# Mutating a minibinder against a Haladaptatus ferritin-like protein

The target is a ferritin-like domain-containing protein from Haladaptatus.

Target sequence: MNIETLYDLFVHELRGMYYVETRLVDELPALADNAMVDSLDDTTPTEFIESVSDAFAEHATETESQVDRLDDVFETLPFQPDTREREVAALDGLLREVEQFDHIILNDALRNPFYLDAAAKVEQLEIKGYENLLQLADALDLAGDATDPLEENLDEERDALSTLEDLSTGEQMESILGDLGDEDPIV

Starting binder sequence: GLEEYLERVKIEAKAINKRLKAQLKEAVRSGASPEEIERIASQIRSLYDTWQAIHIAVKKALQ

Co-folded model of the target and the binder:
């Protein structure tokens, strides 16, 4: 596909977001499973483990709906692309960093702090993507049947990021990081 | 039950993990080769992979 017009760019970015959300439909449940595993290295509170896992699992359900809403946006378009997905290297890179972390981590108490940070980065990529789509949609004067689903997805991503940030900066995380910071480094 | 099974596996896995971590700490302190340090680190990760697989499978069976 060649990009010449603003419409071409909008479709290019929409296909990218479709890839991101479709990829996350499977990745978020896997992350929820991983987040739920009890540590062999610490006494991380069960309440924290469950809260982190629940946040990922709940967002996975939202992400399924977000794919459906992106399908609705595609159905408003006067010219349909051949495929609705375009690979996004930025997302693939973030997910590869999580995979690499899983291969090198020796203190599994560090997993949920790392997963929360990685998930927040993914949410910020999605938020920026939806903000950009809405800016392009406004410039193209697209109707509410195209823009309303994008706004709803954006609102959900902002709420998801807020949840991750609350977990990342709350009392339970502060206690966990305090305990980890008191441990002697390997010498 | 499955809950009691998981707890027994966790107790044994924690004991092995503690022993492997002590071995790793001693290897680093004594200046062991990078290959020896990686061998011990690989055992720690393999133990976790086994624990993770068991934990996830049991939790799903309890759902």
């Amino acid at each position: 596909m060649n990009i010449e017009t603003l419409y071409d760019l909008f479709v290019h970015e929409l296909r990218g977001m479709y890839y991101v959300e479709t990829r996350l439909v499977d990745e978020l449940p896997a992350l929820a499973d991983n987040a739920m595993v009890d540590s062999l290295d610490d006494t991380t509170p069960t309440e924290f483990i469950e809260s982190v896992s629940d946040a990922f699992a709940e967002h996975a359900t939202e992400t399924e709906s977000q794919v459906d809403r992106l399908d609705d946006v595609f159905e408003t378009l006067p010219f349909q692309p051949d495929t609705r997905e375009r690979e996004v290297a930025a997302l693939d890179g973030l997910l590869r960093e999580v995979e690499q972390f899983d291969h090198i981590i020796l203190n599994d108490a560090l997993r949920n702090p790392f997963y929360l940070d990685a998930a927040a980065k993914v949410e910020q990529l999605e938020i920026k993507g939806y903000e950009n789509l809405l800016q392009l949609a406004d410039a193209l004067d697209l109707a509410g049947d195209a823009t309303d689903p994008l706004e709803e997805n954006l609102d959900e991503e902002r709420d998801a990021l807020s949840t991750l940030e609350d977990l990342s900066t709350g009392e339970q995380m502060e206690s966990i990081l305090g305990d980890l910071g008191d441990e002697d480094p390997i010498v | 039950g499955l809950e009691e099974y998981l707890e027994r596996v966790k107790i044994e896995a924690k004991a092995i993990n503690k022993r492997l971590k002590a071995q790793l700490k001693e290897a680093v302190r004594s200046g062991a080769s990078p290959e020896e340090i990686e061998r011990i680190a690989s055992q720690i990760r393999s133990l976790y992979d086994t624990w993770q697989a068991i934990h996830i499978a049991v939790k799903k069976a309890l759902q």

All structures and binding outcomes here are computer predictions, and none is a measurement.

## K21E

Q: What happens when K21, in the binder's first helix, becomes glutamate?

A: Predicted affinity decreases. The lysine forms a salt bridge with target D41 and a hydrogen bond to the backbone of target L106. Glutamate makes neither, and only grazes target L106, N107 and I186. Binder N17 also loses its hydrogen bonds to target L40 and D41. An acid is probably a poor partner for both an aspartate and a backbone carbonyl. The starting design remains the template, the best design so far, on which each mutant is built and judged.

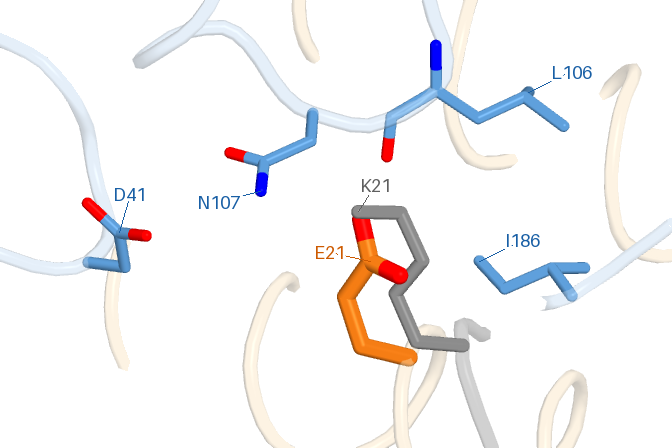
K21E near target D41, L106, N107 and I186, with the old side chain gray, the new one orange and target residues blue. These views use one predicted model apiece and draw its polar contacts as dashes; a bond that most other predictions lack is treated as absent in the text.

## H55Y

Q: How does the binder respond to H55Y, in its second helix?

A: The mutation is predicted to be tolerated, with no real change in rank. Histidine rests against target V37 and D38. Tyrosine keeps both contacts, reaches target M36, and adds hydrogen bonds to the M36 backbone and to D38. Extra contacts evidently need not mean better predicted binding, and the template keeps H55.

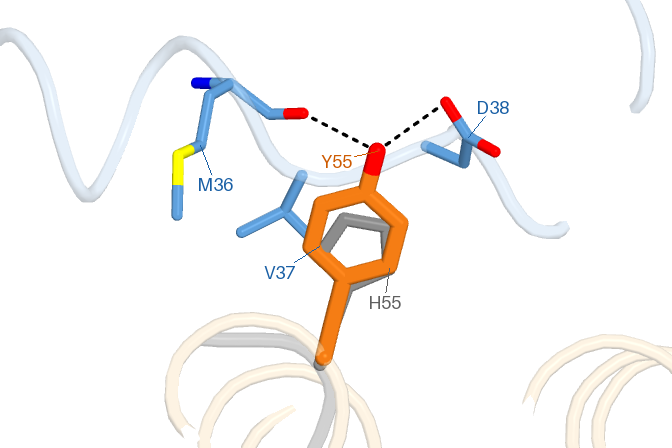
H55Y beside target M36, V37 and D38.

## I44V

Q: Does shortening I44 to valine in the second helix matter?

A: Predicted affinity stays about level. Both branched, nonpolar side chains lie against target L106, so the extra carbon of isoleucine seems dispensable. The template is unchanged.

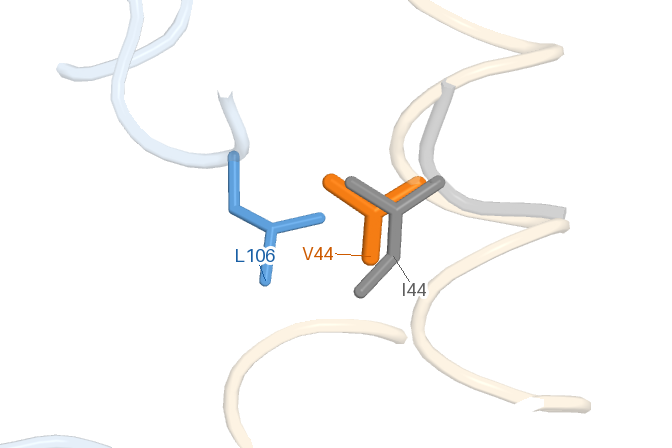
I44V next to target L106.

## N17R

Q: What does arginine do in place of N17 in the first helix?

A: It is predicted to impair binding. Asparagine touches target L40 and hydrogen-bonds to its backbone and to target D41. Arginine still touches L40, forms salt bridges with target D41 and D108, and bonds to the target L106 backbone. Meanwhile, binder K21 loses its own links to D41 and L106, and binder L47 leaves target L40. The long arginine appears to take over a neighbor's partners while giving up a backbone bond of its own. N17 stays.

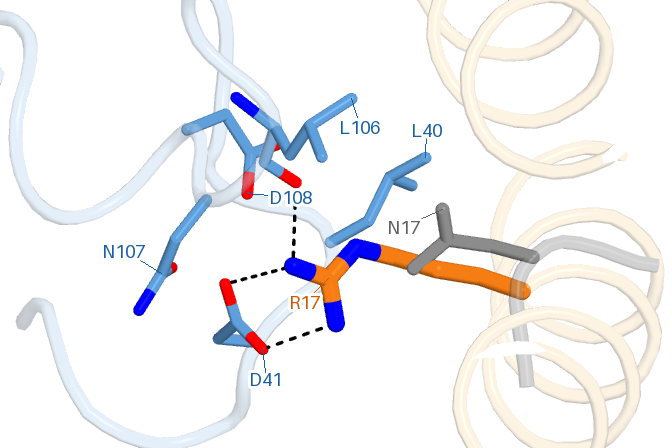
N17R among target L40, D41, L106, N107 and D108.

## K21M

Q: How does an uncharged methionine fare at binder position 21?

A: This mutant ranks worse than the template. Methionine leans on target I186 but cannot replace lysine's bonds to target D41 and the L106 backbone, and binder N17 again loses its hydrogen bonds. Since both a neutral and an acidic replacement rank worse, the loss of lysine's charged amino group is the likely common cause. K21 is retained.

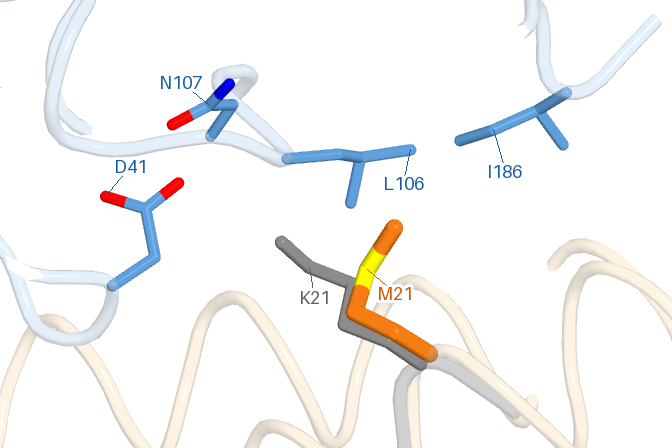
K21M with target D41, L106, N107 and I186.

## K25F and A41L

Q: What follows from pairing K25F in the first helix with A41L in the second?

A: Together they are predicted to be damaging. Phenylalanine, like the lysine before it, hardly reaches target I186, while leucine meets target L106 just as alanine does. Nearby, binder V28 gains target V187, and binder Y48 trades target V37, D108 and R111 for L40 and D41. The added bulk may shift the fit, but neither mutation can be blamed individually. Neither is kept.

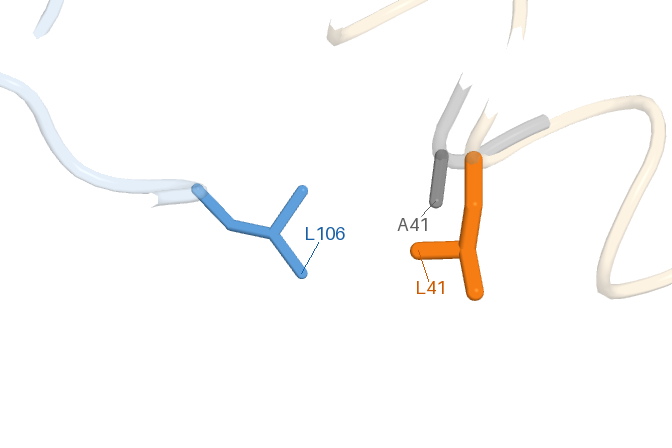
A41L against target L106.

## N17H and L47S

Q: What if the binder takes N17H in the first helix and L47S in the second?

A: The mutant ranks far worse. In the template, both residues touch target L40, and N17 adds hydrogen bonds to the L40 backbone and target D41. The mutant has no reliable modelled pose, so its contacts cannot be read. Histidine may not reproduce those bonds, and the small, polar serine may leave L40 exposed, but their effects cannot be separated. The template stands.

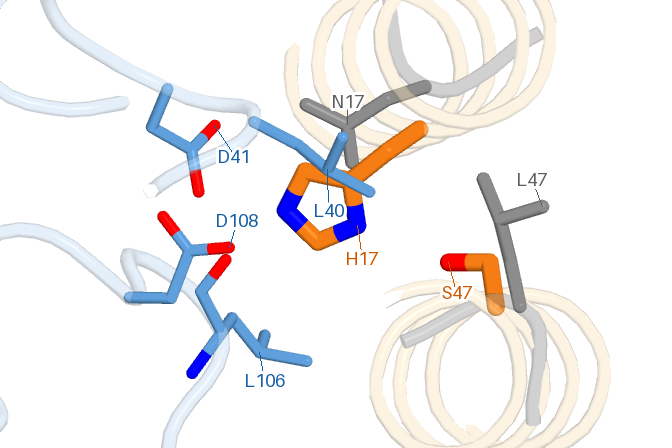
N17H and L47S laid onto the template's pose, with target L40, D41, L106 and D108.

## K25W

Q: What is the effect of tryptophan at binder position 25?

A: The mutation is predicted to be neutral. The large ring settles against target I186, which lysine only brushes. Binder Y48 also shifts from target V37 and R111 toward L40, D41 and I105. These changes bring no net predicted gain, so the template is unchanged.

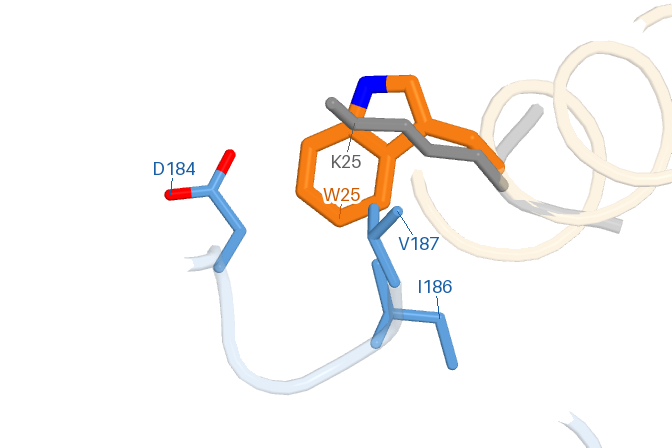
K25W near target D184, I186 and V187.

## K10N

Q: What comes of replacing K10, early in the first helix, with asparagine?

A: Predicted affinity decreases sharply. Lysine lies along target D38 and forms a salt bridge with it, whereas the mutant yields no dependable pose. Asparagine is both shorter and uncharged, so this mutant alone cannot tell us whether reach or charge matters more. It is set aside.

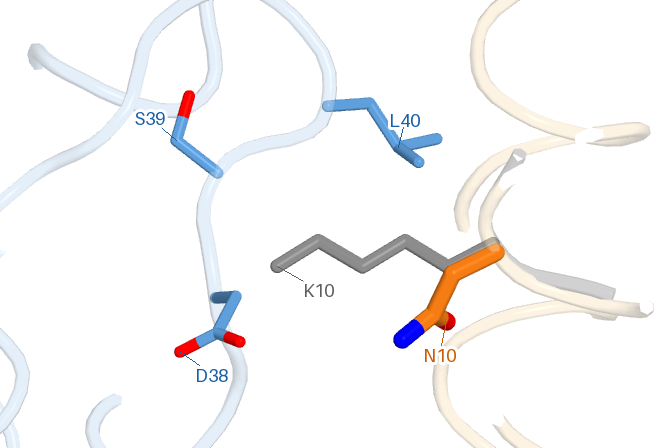
K10N with target D38, S39 and L40.

## K10Y

Q: And what does tyrosine do at that same position?

A: K10Y is predicted to improve binding. The salt bridge disappears, but the ring lies against target D38 and L40, and the residue hydrogen-bonds to the backbone of target S39. Binder Y48 also moves from target V37 and R111 to L40 and D41, although similar shifts occur in mutants that rank no better. Taken with K10N, this suggests that position 10 needs enough size to engage the target loop, and can do without a positive charge. This mutant becomes the template.

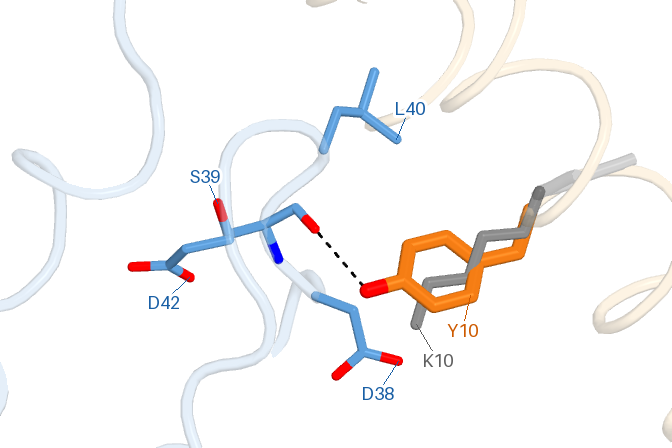
K10Y beside target D38, S39, L40 and D42.

## I56A

Q: How does trimming I56 to alanine in the second helix affect the new template?

A: It is predicted to be severely damaging. Isoleucine nestles against target D33, M36 and V37, and without it no trustworthy pose emerges. A lone methyl group probably cannot cover this partly hydrophobic patch. I56 stays.

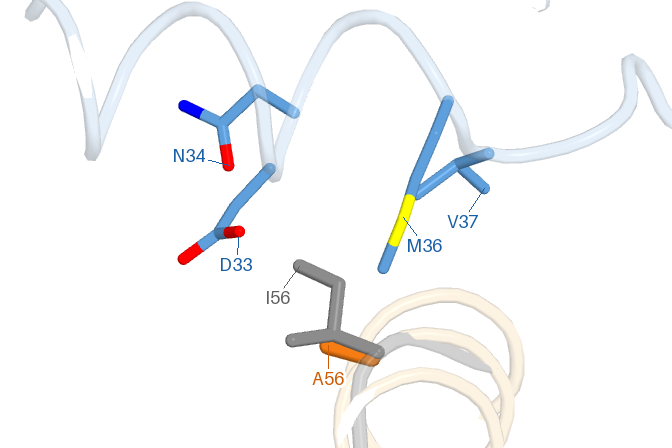
I56A laid onto the template's pose, with target D33, N34, M36 and V37.

## K25E

Q: What about reversing the charge at binder position 25?

A: Predicted affinity increases with K25E. Both lysine and glutamate make only glancing contact with target I186, and the one change elsewhere is a lost hydrogen bond between binder H55 and target D38. The contacts do not explain the gain. K25E joins K10Y in the template.

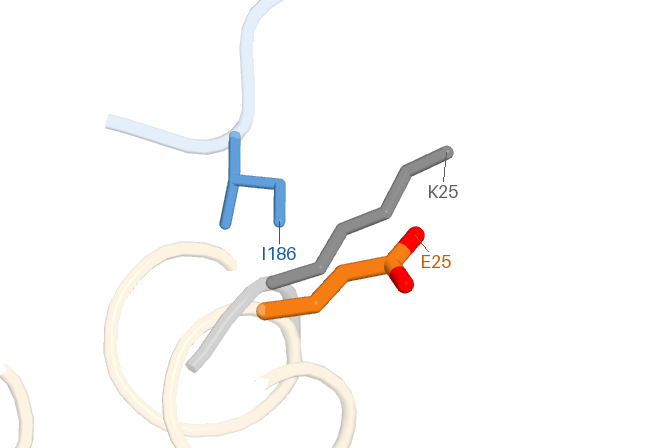
K25E near target I186.

## Q52R

Q: How does arginine compare with Q52 in the second helix?

A: Q52R ranks worse. Arginine keeps glutamine's contact with target V37 and adds a hydrogen bond to target N34. However, binder Y48 swings back from target L40 and D41 to V37 and R111, and binder R45 exchanges target I104 for L106. This rearrangement may cost more than the new bond supplies. The template keeps Q52.

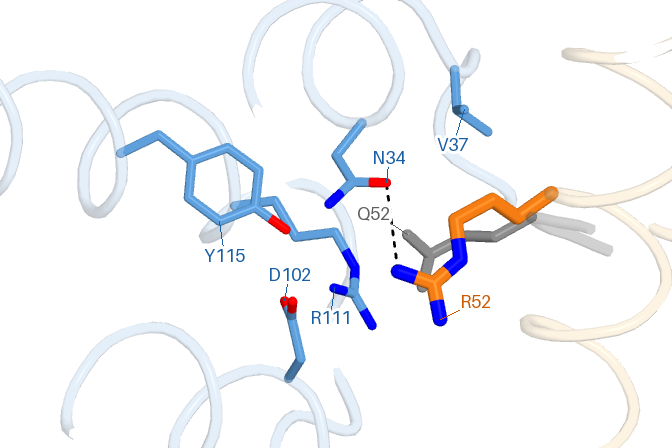
Q52R among target N34, V37, D102, R111 and Y115.

## K60Y

Q: What happens with tyrosine in place of K60, near the binder's C-terminus?

A: The mutation is predicted to impair binding greatly. Lysine forms a salt bridge with target D33, which a neutral tyrosine cannot make, and the mutant cannot be placed with confidence. The charge pair may secure this end of the second helix, so a swap that helps at position 10 does not transfer here. K60 remains.

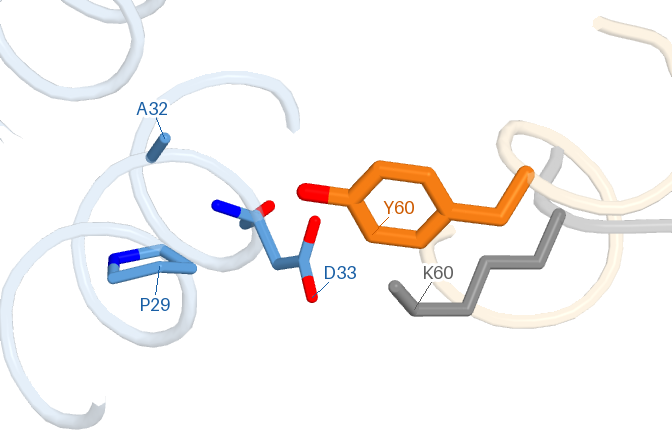
K60Y laid onto the template's pose, with target P29, A32 and D33.

## D49A and Q52R

Q: What does Q52R do when accompanied by D49A, one helical turn away?

A: The pair is predicted to be advantageous. Binder D49 only skims target D102 and H103, and alanine makes no lasting contact. R52 keeps the contact with target V37 and now reaches target D102 and R111, despite sharing a positive charge with R111. Binder I56 gains target N34.

Because Q52R alone ranks worse on the same template, D49A makes the difference in this setting. Removing the aspartate may ease repulsion from D102, or free the arginine to turn toward it. D49A is not tested alone, so whether R52 adds anything remains open. Both mutations enter the template.

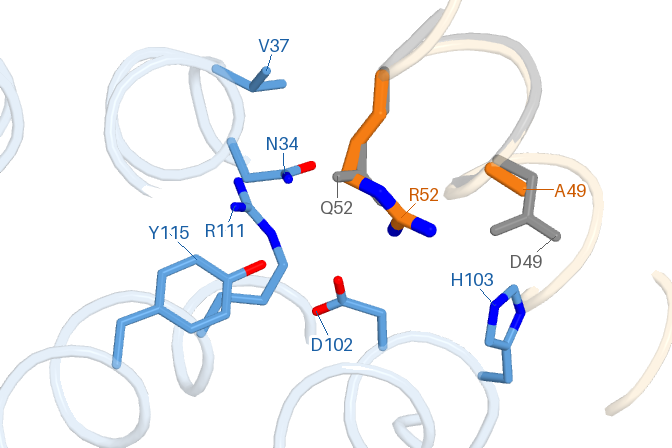
D49A and Q52R with target N34, V37, D102, H103, R111 and Y115.

## I11E and A53S

Q: What results from I11E in the first helix together with A53S in the second?

A: The pair is predicted to be tolerated, ranking about level with the template. Neither position touches the target consistently before or after mutation, which plausibly explains the small effect. Neither mutation is carried forward.

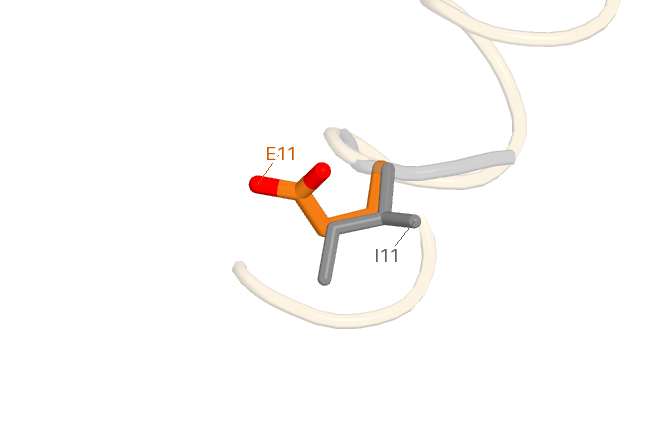
I11E, with no target residue close enough to be drawn.

## The resulting design

The best design overall carries K10Y, K25E, D49A and Q52R. It ranks far better than the starting binder, and its interface is predicted with confidence.

Final binder sequence: GLEEYLERVYIEAKAINKRLKAQLEEAVRSGASPEEIERIASQIRSLYATWRAIHIAVKKALQ

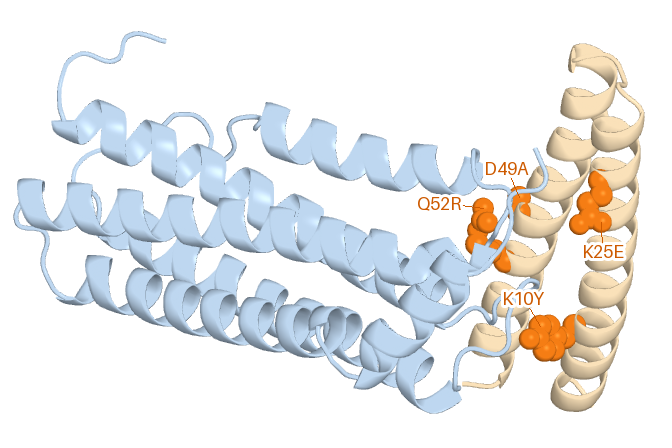
The final complex, with the target pale blue, the binder pale orange and side chains that differ from the start as orange spheres.

## What this target wants from a binder

The predictions favor a binder that wraps the target loop from V37 to D41. Binder Y10, A13, K14, L47, Y48 and W51 surround target L40, and a large side chain that can also bond to the loop's backbone suits position 10. Target D41 is best served by a compact hydrogen-bonding residue at binder position 17 and a lysine at 21.

At one end, the predictions favor a substantial hydrophobic residue at binder position 56, against target V37, and a positive charge at 60, facing target D33. Along target H103 to D108, binder R45 and Y48 make backbone hydrogen bonds, while A41 and either isoleucine or valine at 44 meet target L106. Binder L24, V28 and I37 cover the target's tail at I186 and V187. Glutamate is preferred at binder position 25 for reasons that remain unclear, and arginine at 52 is favored only alongside alanine at 49.

The predictions argue against asparagine at binder position 10, alanine at 56, losing the lysine at 21 or 60, and an arginine at 17 that competes with K21. Additional contacts alone, as with H55Y and K25W, do not ensure higher predicted affinity.